# Side-chain replacements in a nanobody against a HicB-like antitoxin

Target, a HicB-like antitoxin domain-containing protein from Companilactobacillus: MKKRLIVYPAIFDDTANKPGVYSVTFPDVPDALTYGNSLAEALERAPETLGLSLYELEKLPTPSDLNQLRTSNPNSTVNLVSVDLEHIKSQAKIKNTIH

Starting binder, a 126-residue nanobody: EVQLVESGGGLVQPGGSLRLSCAASGRIILIHAMAWYRQAPGKGRELVAGITRGGRTKYADSVKGRFTISRDNAKNTLYLQMNSLRPEDTAVYYCVAIDAGVDFYGRFSPDVEGYWGQGTLVTVSS

Computed backbone of the complex, before any changes:
Amino acid sequence: MKKRLIVYPAIFDDTANKPGVYSVTFPDVPDALTYGNSLAEALERAPETLGLSLYELEKLPTPSDLNQLRTSNPNSTVNLVSVDLEHIKSQAKIKNTIH
Amino acid sequence: EVQLVESGGGLVQPGGSLRLSCAASGRIILIHAMAWYRQAPGKGRELVAGITRGGRTKYADSVKGRFTISRDNAKNTLYLQMNSLRPEDTAVYYCVAIDAGVDFYGRFSPDVEGYWGQGTLVTVSS
């Protein structure tokens, strides 16, 4: 029931050596880095990566402007990624408790 | 595709200090964390210290307050400052680069799949 939805822009870059590999970076969140061996996998991994990088922070970084990022990264896909930080906290607590 | 070159190991007396270095090169854009692991004779590998791309650190309880992990972004070099060394710190120390594809919850596990250096021996003699 309690949610904390957050949104940050991400850069999906497929200029890696292997065809189809997309790196995912967040200009505002240096810890948030993942990749996928397809666009679908990269999109699937992005929200959890974002959330796990932020859920312990008291003060969240200010999101960059999407249009400015698209202008600066014309050869990449730049999209917003959202995540529920309360869900991320809940999942992290479960994994830490079991261990 | 990622190369790690370790240095700085050696023989030191108890209470002494050493600084380990690890130069990283190659395709480092997909590395989201780096770490020092160690393995004492007859023991399994254990995490000593880790540092994320954003600068967050994690330490094993046995080294907390004595060891400091750091990184020089300009040189792509990872460091471990080891102070107040004890005989039980004797081990081969490994630099590890942790790929962004590794599961987030397992990224500092003893059996992490990452790029491993060859190791540098630290001997603390009593």

The site includes a target strand carrying L33, T34 and Y35, the nearby loop residue D31, and helical residues including L52, S53, A92 and K95. The binder's CDR1 meets the strand, CDR2 surrounds target D31, and CDR3 spans strand and helices. Numbering is sequential along each chain and follows no antibody scheme. All structures and binding effects are computed, so experiments might show otherwise.

## R to L at position 27, D to F at position 99

The predicted grip of the L27/F99 variant loosens sharply relative to the starting design, which remains the current lead. Binder R27 has no steady contact, whereas D99 packs against target Y35 and hydrogen-bonds to it. Phenylalanine cannot form that bond, a plausible cause, although the variant cannot be placed reliably.

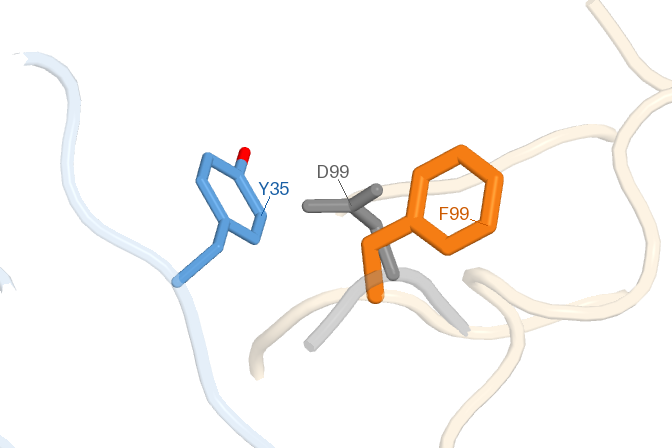
Binder D to F at position 99 is overlaid on the earlier pose beside target Y35, with the old side chain gray, the new orange and target residues blue. Only one of the repeated predictions is pictured each time, with dashes for its possible hydrogen bonds; the text counts only contacts that most of the models share.

## L to M at position 30, G to I at position 54

Together, M30 and I54 push predicted binding far downward. In the current lead, L30 rests on target Y35 and the G54 backbone hydrogen-bonds to target D31. No dependable pose emerges, but branched isoleucine may crowd a turn suited to glycine.

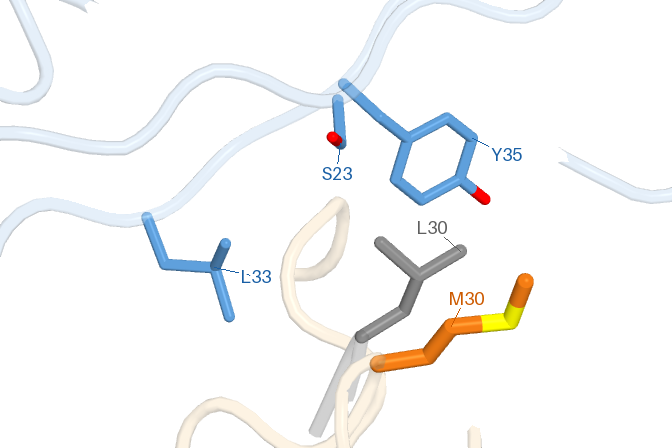
Binder L to M at position 30 is overlaid near target S23, L33 and Y35.

## R to T at position 53, G to T at position 54

Relative to the current lead, modelled binding deteriorates greatly with these two threonines. Binder R53 originally lies against target L33, beside the bond from G54 to target D31. Consecutive branched residues could distort this stretch, though the new geometry is unresolved.

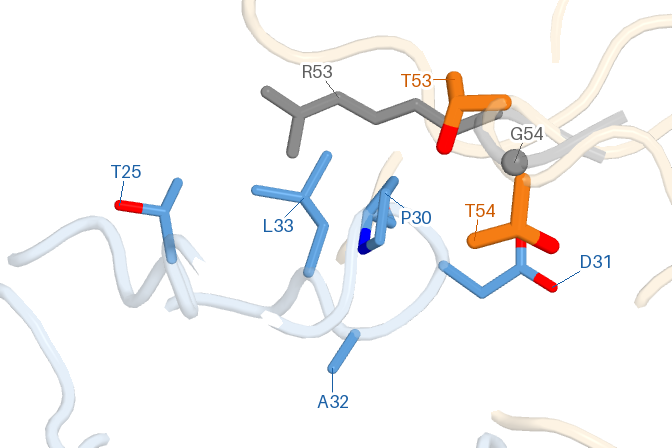
Binder threonines replacing R53 and G54 are overlaid near target P30, D31 and L33.

## R to N at position 56, A to Y at position 100

The likely effect of N56 with Y100 is much weaker computed binding. In the current lead, R56 forms a salt bridge with target D31 and a hydrogen bond to the target S53 backbone, while A100 nestles against target L33, T34 and Y35. The variant's placement is uncertain, but asparagine lacks arginine's charge and reach, and tyrosine may be too bulky.

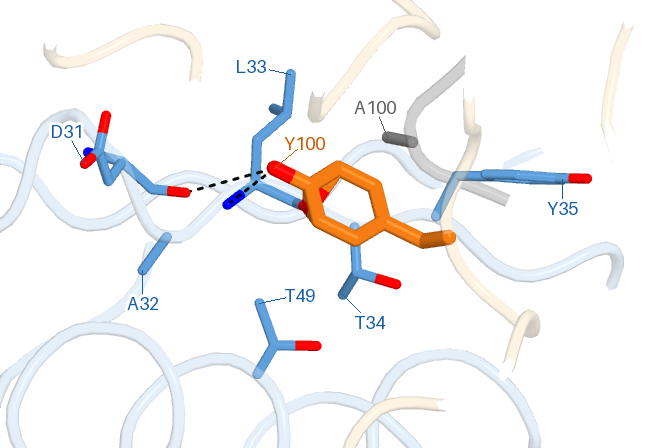
Binder A to Y at position 100 appears with target L33, T34 and Y35.

## I to T at position 31, Y to D at position 105

The T31/D105 variant is predicted to bind far less tightly than the current lead. Binder I31 only grazes target L33, whereas Y105 lies against target L52, A92 and K95. Aspartate would remove that aromatic surface and put charge near nonpolar groups, although no reliable pose confirms this.

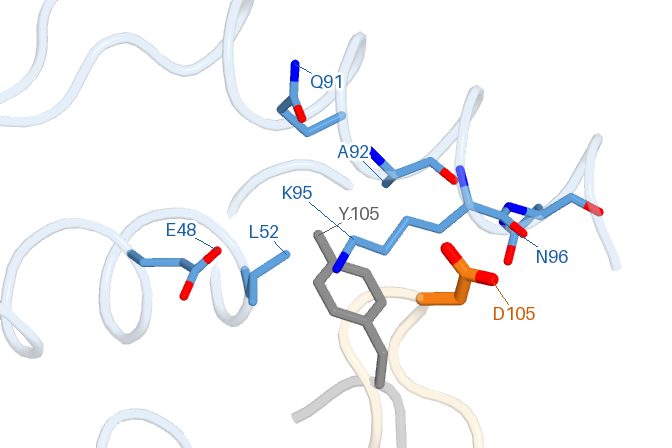
Binder Y to D at position 105 is overlaid near target L52, A92 and K95.

## R to H at position 56, A to F at position 100

The modelled grip of the H56/F100 variant loosens greatly, and its position is unsettled. Histidine, shorter and mostly neutral, is unlikely to preserve the salt bridge to target D31. Phenylalanine may overfill alanine's space against the target strand.

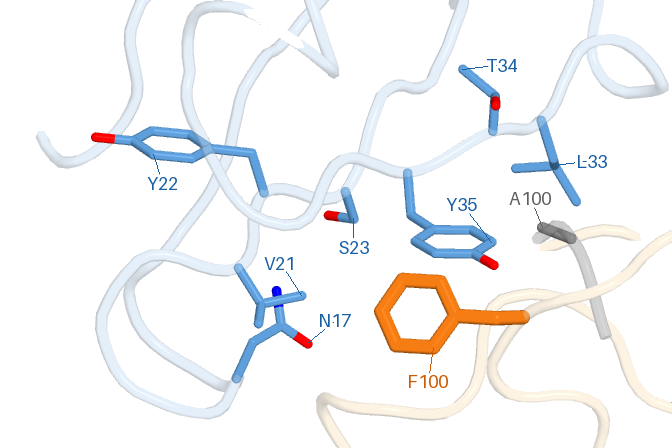
Binder A to F at position 100 appears with target S23, L33 and Y35.

## A to L at position 100, F to I at position 104

Combining L100 and I104 pushes predicted binding steeply downward, leaving no trustworthy pose. Leucine adds bulk where binder A100 meets the strand, and isoleucine removes the ring that covers target L52. Both are hydrophobic, suggesting that shape matters at one or both positions.

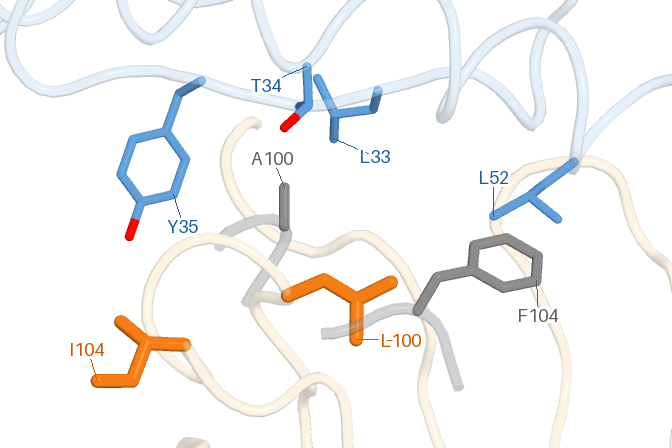
Binder L100 and I104, replacing A and F, are overlaid near target L33, T34, Y35 and L52.

## R to L at position 53, R to M at position 56

Against the current lead, computed binding deteriorates severely with L53 and M56. Leucine might still cover target L33, but methionine cannot reproduce arginine's bonds to target D31 and S53. With no credible pose, the cost of losing positive charge here remains an inference.

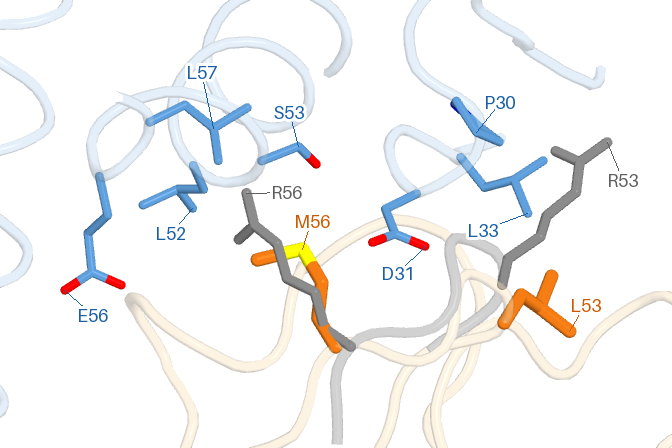
Binder L53 and M56, both replacing R, appear with target D31, L33 and S53.

## H to K at position 32, G to L at position 101

The expected effect of K32 with L101 is stronger binding, and this design becomes the current lead. Binder K32 contacts target L33, as histidine does. Where G101 only brushes target Y35, leucine packs against target Y35 and R45, although binder F104 loses contact with target L52. The added nonpolar surface may explain the gain, but neither replacement is tested alone.

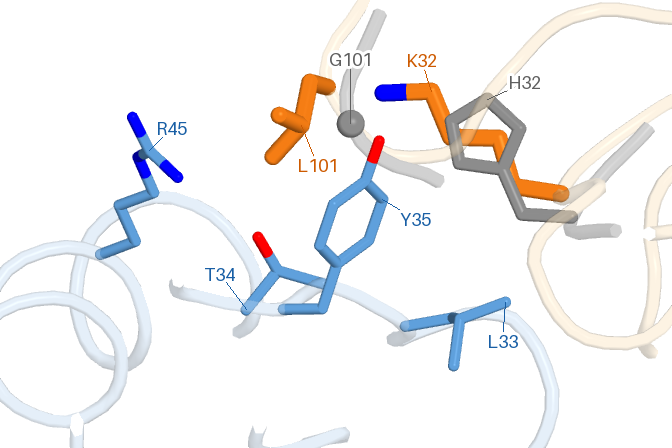
Binder K32 and L101, replacing H and G, appear with target L33, Y35 and R45.

## G to D at position 54

The D54 variant is predicted to bind far less tightly than the new lead. It cannot be positioned reliably, but aspartate would bring negative charge toward target D31, glycine's hydrogen-bond partner. Designs with neutral isoleucine or threonine here also fare badly, so crowding or backbone strain may be the shared cause.

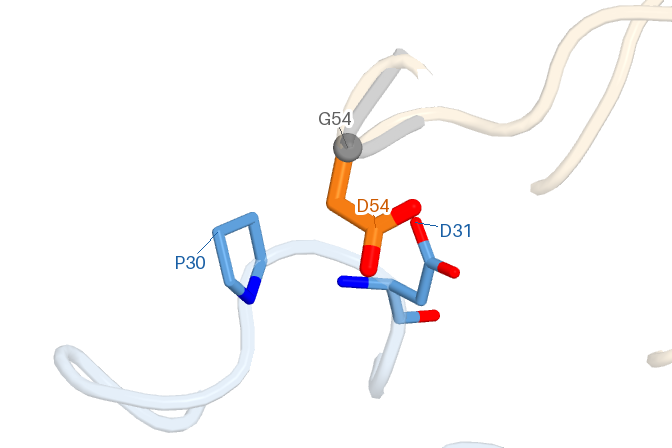
Binder G to D at position 54 is overlaid near target P30 and D31.

## L to K at position 30, G to V at position 54

The computed grip of the K30/V54 variant loosens drastically, with no settled pose. Lysine introduces charge where binder L30 meets target Y35, and valine may hinder the backbone's approach to target D31. Losing glycine could alone be enough, so lysine's effect is unclear.

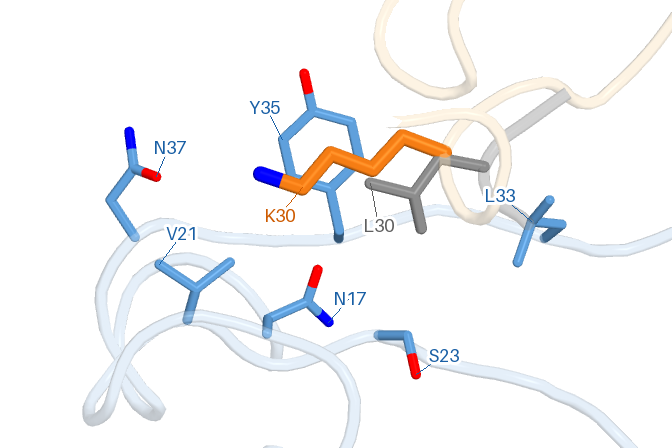
Binder L to K at position 30 appears with target S23, L33 and Y35.

## G to R at position 106

This replacement pushes predicted binding strongly upward, and R106 joins K32 and L101 in the current lead. Neither glycine nor arginine here touches the target steadily, so direct contacts do not explain the gain. Elsewhere, binder R53 gains packing against target P30, R56 recovers its bond to the target S53 backbone, and F104 returns to target L52. Replacing flexible glycine may steady CDR3.

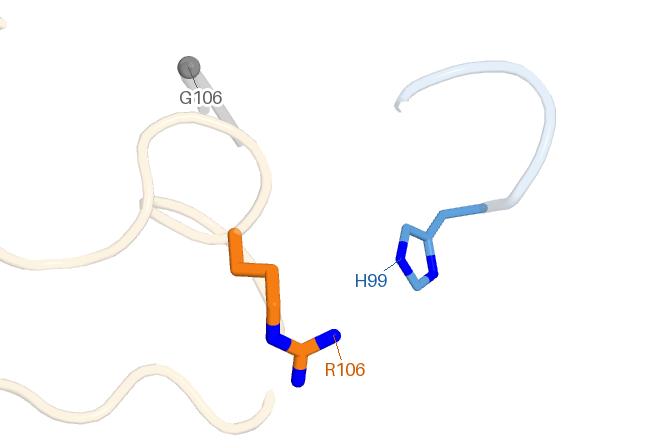
Binder G to R at position 106 appears near target H99, with the old binder overlaid on the new pose.

## R to L at position 56, Y to W at position 105

Relative to the current lead, modelled binding deteriorates sharply with L56 and W105. Leucine cannot maintain the side-chain bonds to target D31 and S53, and tryptophan may fit poorly where tyrosine meets target A92 and K95. The pose is uncertain, and the two effects cannot be separated.

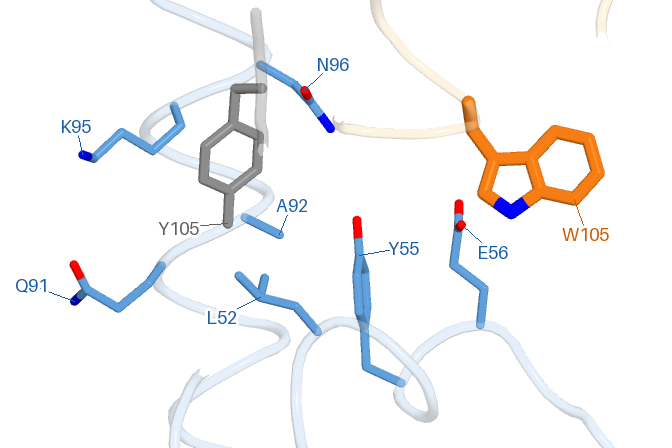
Binder Y to W at position 105 is overlaid near target L52, A92 and K95.

## Y to R at position 105

The predicted effect of R105 is much weaker binding. Arginine keeps tyrosine's contacts with target A92 and K95 but places positive charge close to that lysine, probably causing repulsion. Packing is also lost between binder R53 and target P30, and between binder F104 and target Y55.

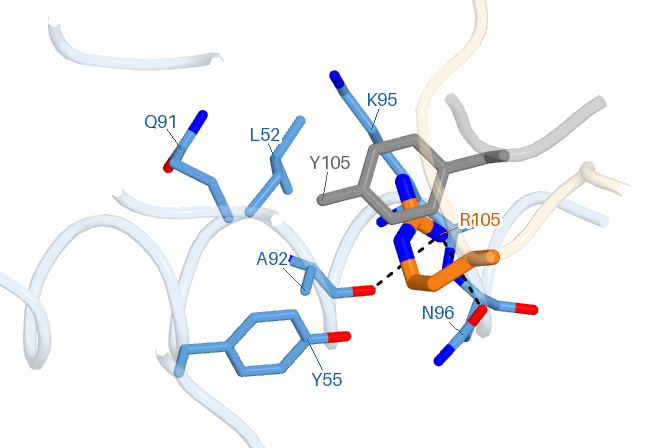
Binder Y to R at position 105 appears with target Y55, A92 and K95.

## A to E at position 100

The E100 variant is expected to bind far less tightly than the current lead. Binder A100 sits against target L33 and Y35, and glutamate yields no dependable pose. This single replacement, alongside the tyrosine, phenylalanine and leucine designs, suggests room for only a small side chain.

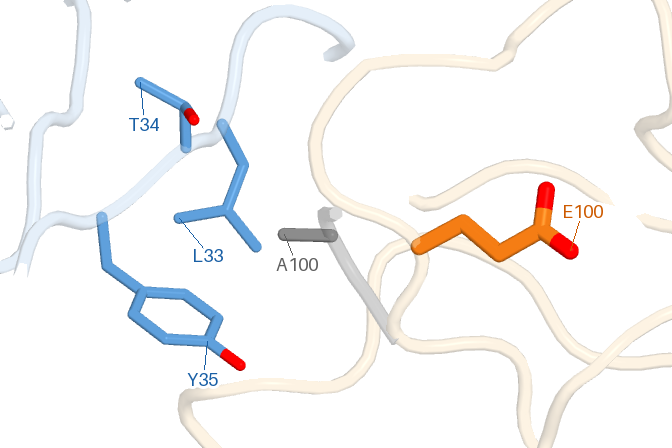
Binder A to E at position 100 is overlaid near target L33, T34 and Y35.

## L to W at position 101

The predicted grip of the W101 variant loosens greatly. Tryptophan keeps leucine's contacts with target Y35 and R45, reaches target E41 and adds a backbone hydrogen bond to target R45. Binder K32 and A100 gain packing against target L33 and T34, respectively, while binder R56 trades its bond to target S53 for a salt bridge with target E56. These mostly added contacts do not explain the decline, although the large ring may shift the interface unfavorably.

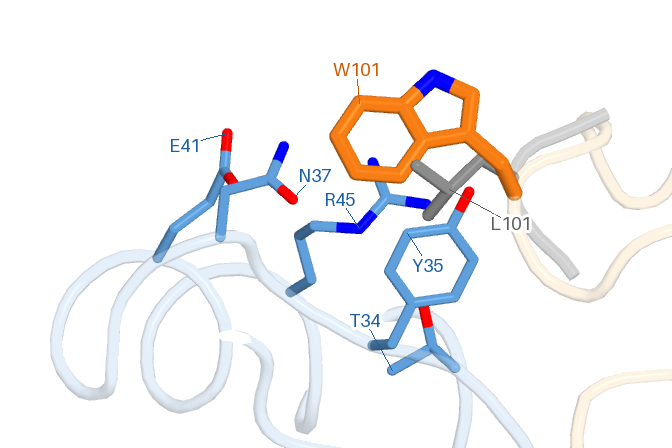
Binder L to W at position 101 appears with target Y35, E41 and R45.

## What the predictions favor

The best design carries H to K at position 32, G to L at position 101 and G to R at position 106. Its predicted binding is far better than the starting design's, and its interface is modelled with moderate confidence.

Final sequence: EVQLVESGGGLVQPGGSLRLSCAASGRIILIKAMAWYRQAPGKGRELVAGITRGGRTKYADSVKGRFTISRDNAKNTLYLQMNSLRPEDTAVYYCVAIDALVDFYRRFSPDVEGYWGQGTLVTVSS

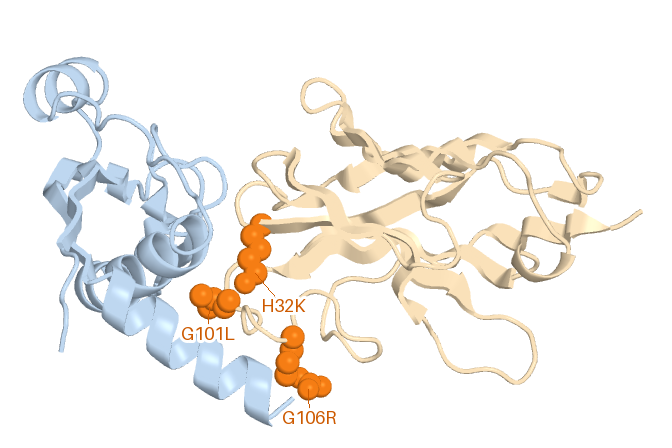
The final complex shows the target in pale blue, the binder in pale orange and the replaced side chains as orange spheres.

Around target D31, the predictions favor hydrogen bonds from binder T52 and the G54 backbone, plus a long, positive side chain at 56, with R53 covering target P30 and L33. Along the target strand, they favor nonpolar binder L30, a hydrogen-bond partner for target Y35 at 99, a small residue at 100 and a medium-sized hydrophobe at 101. Aromatic binder F104 suits target L52 and Y55, binder Y105 suits target A92 and K95, and arginine at 106 appears to help indirectly.

Single replacements argue against acidic residues at binder positions 54 and 100, tryptophan at 101 and arginine at 105. Paired replacements suggest, less directly, keeping R56 and avoiding added bulk at 54 or 100.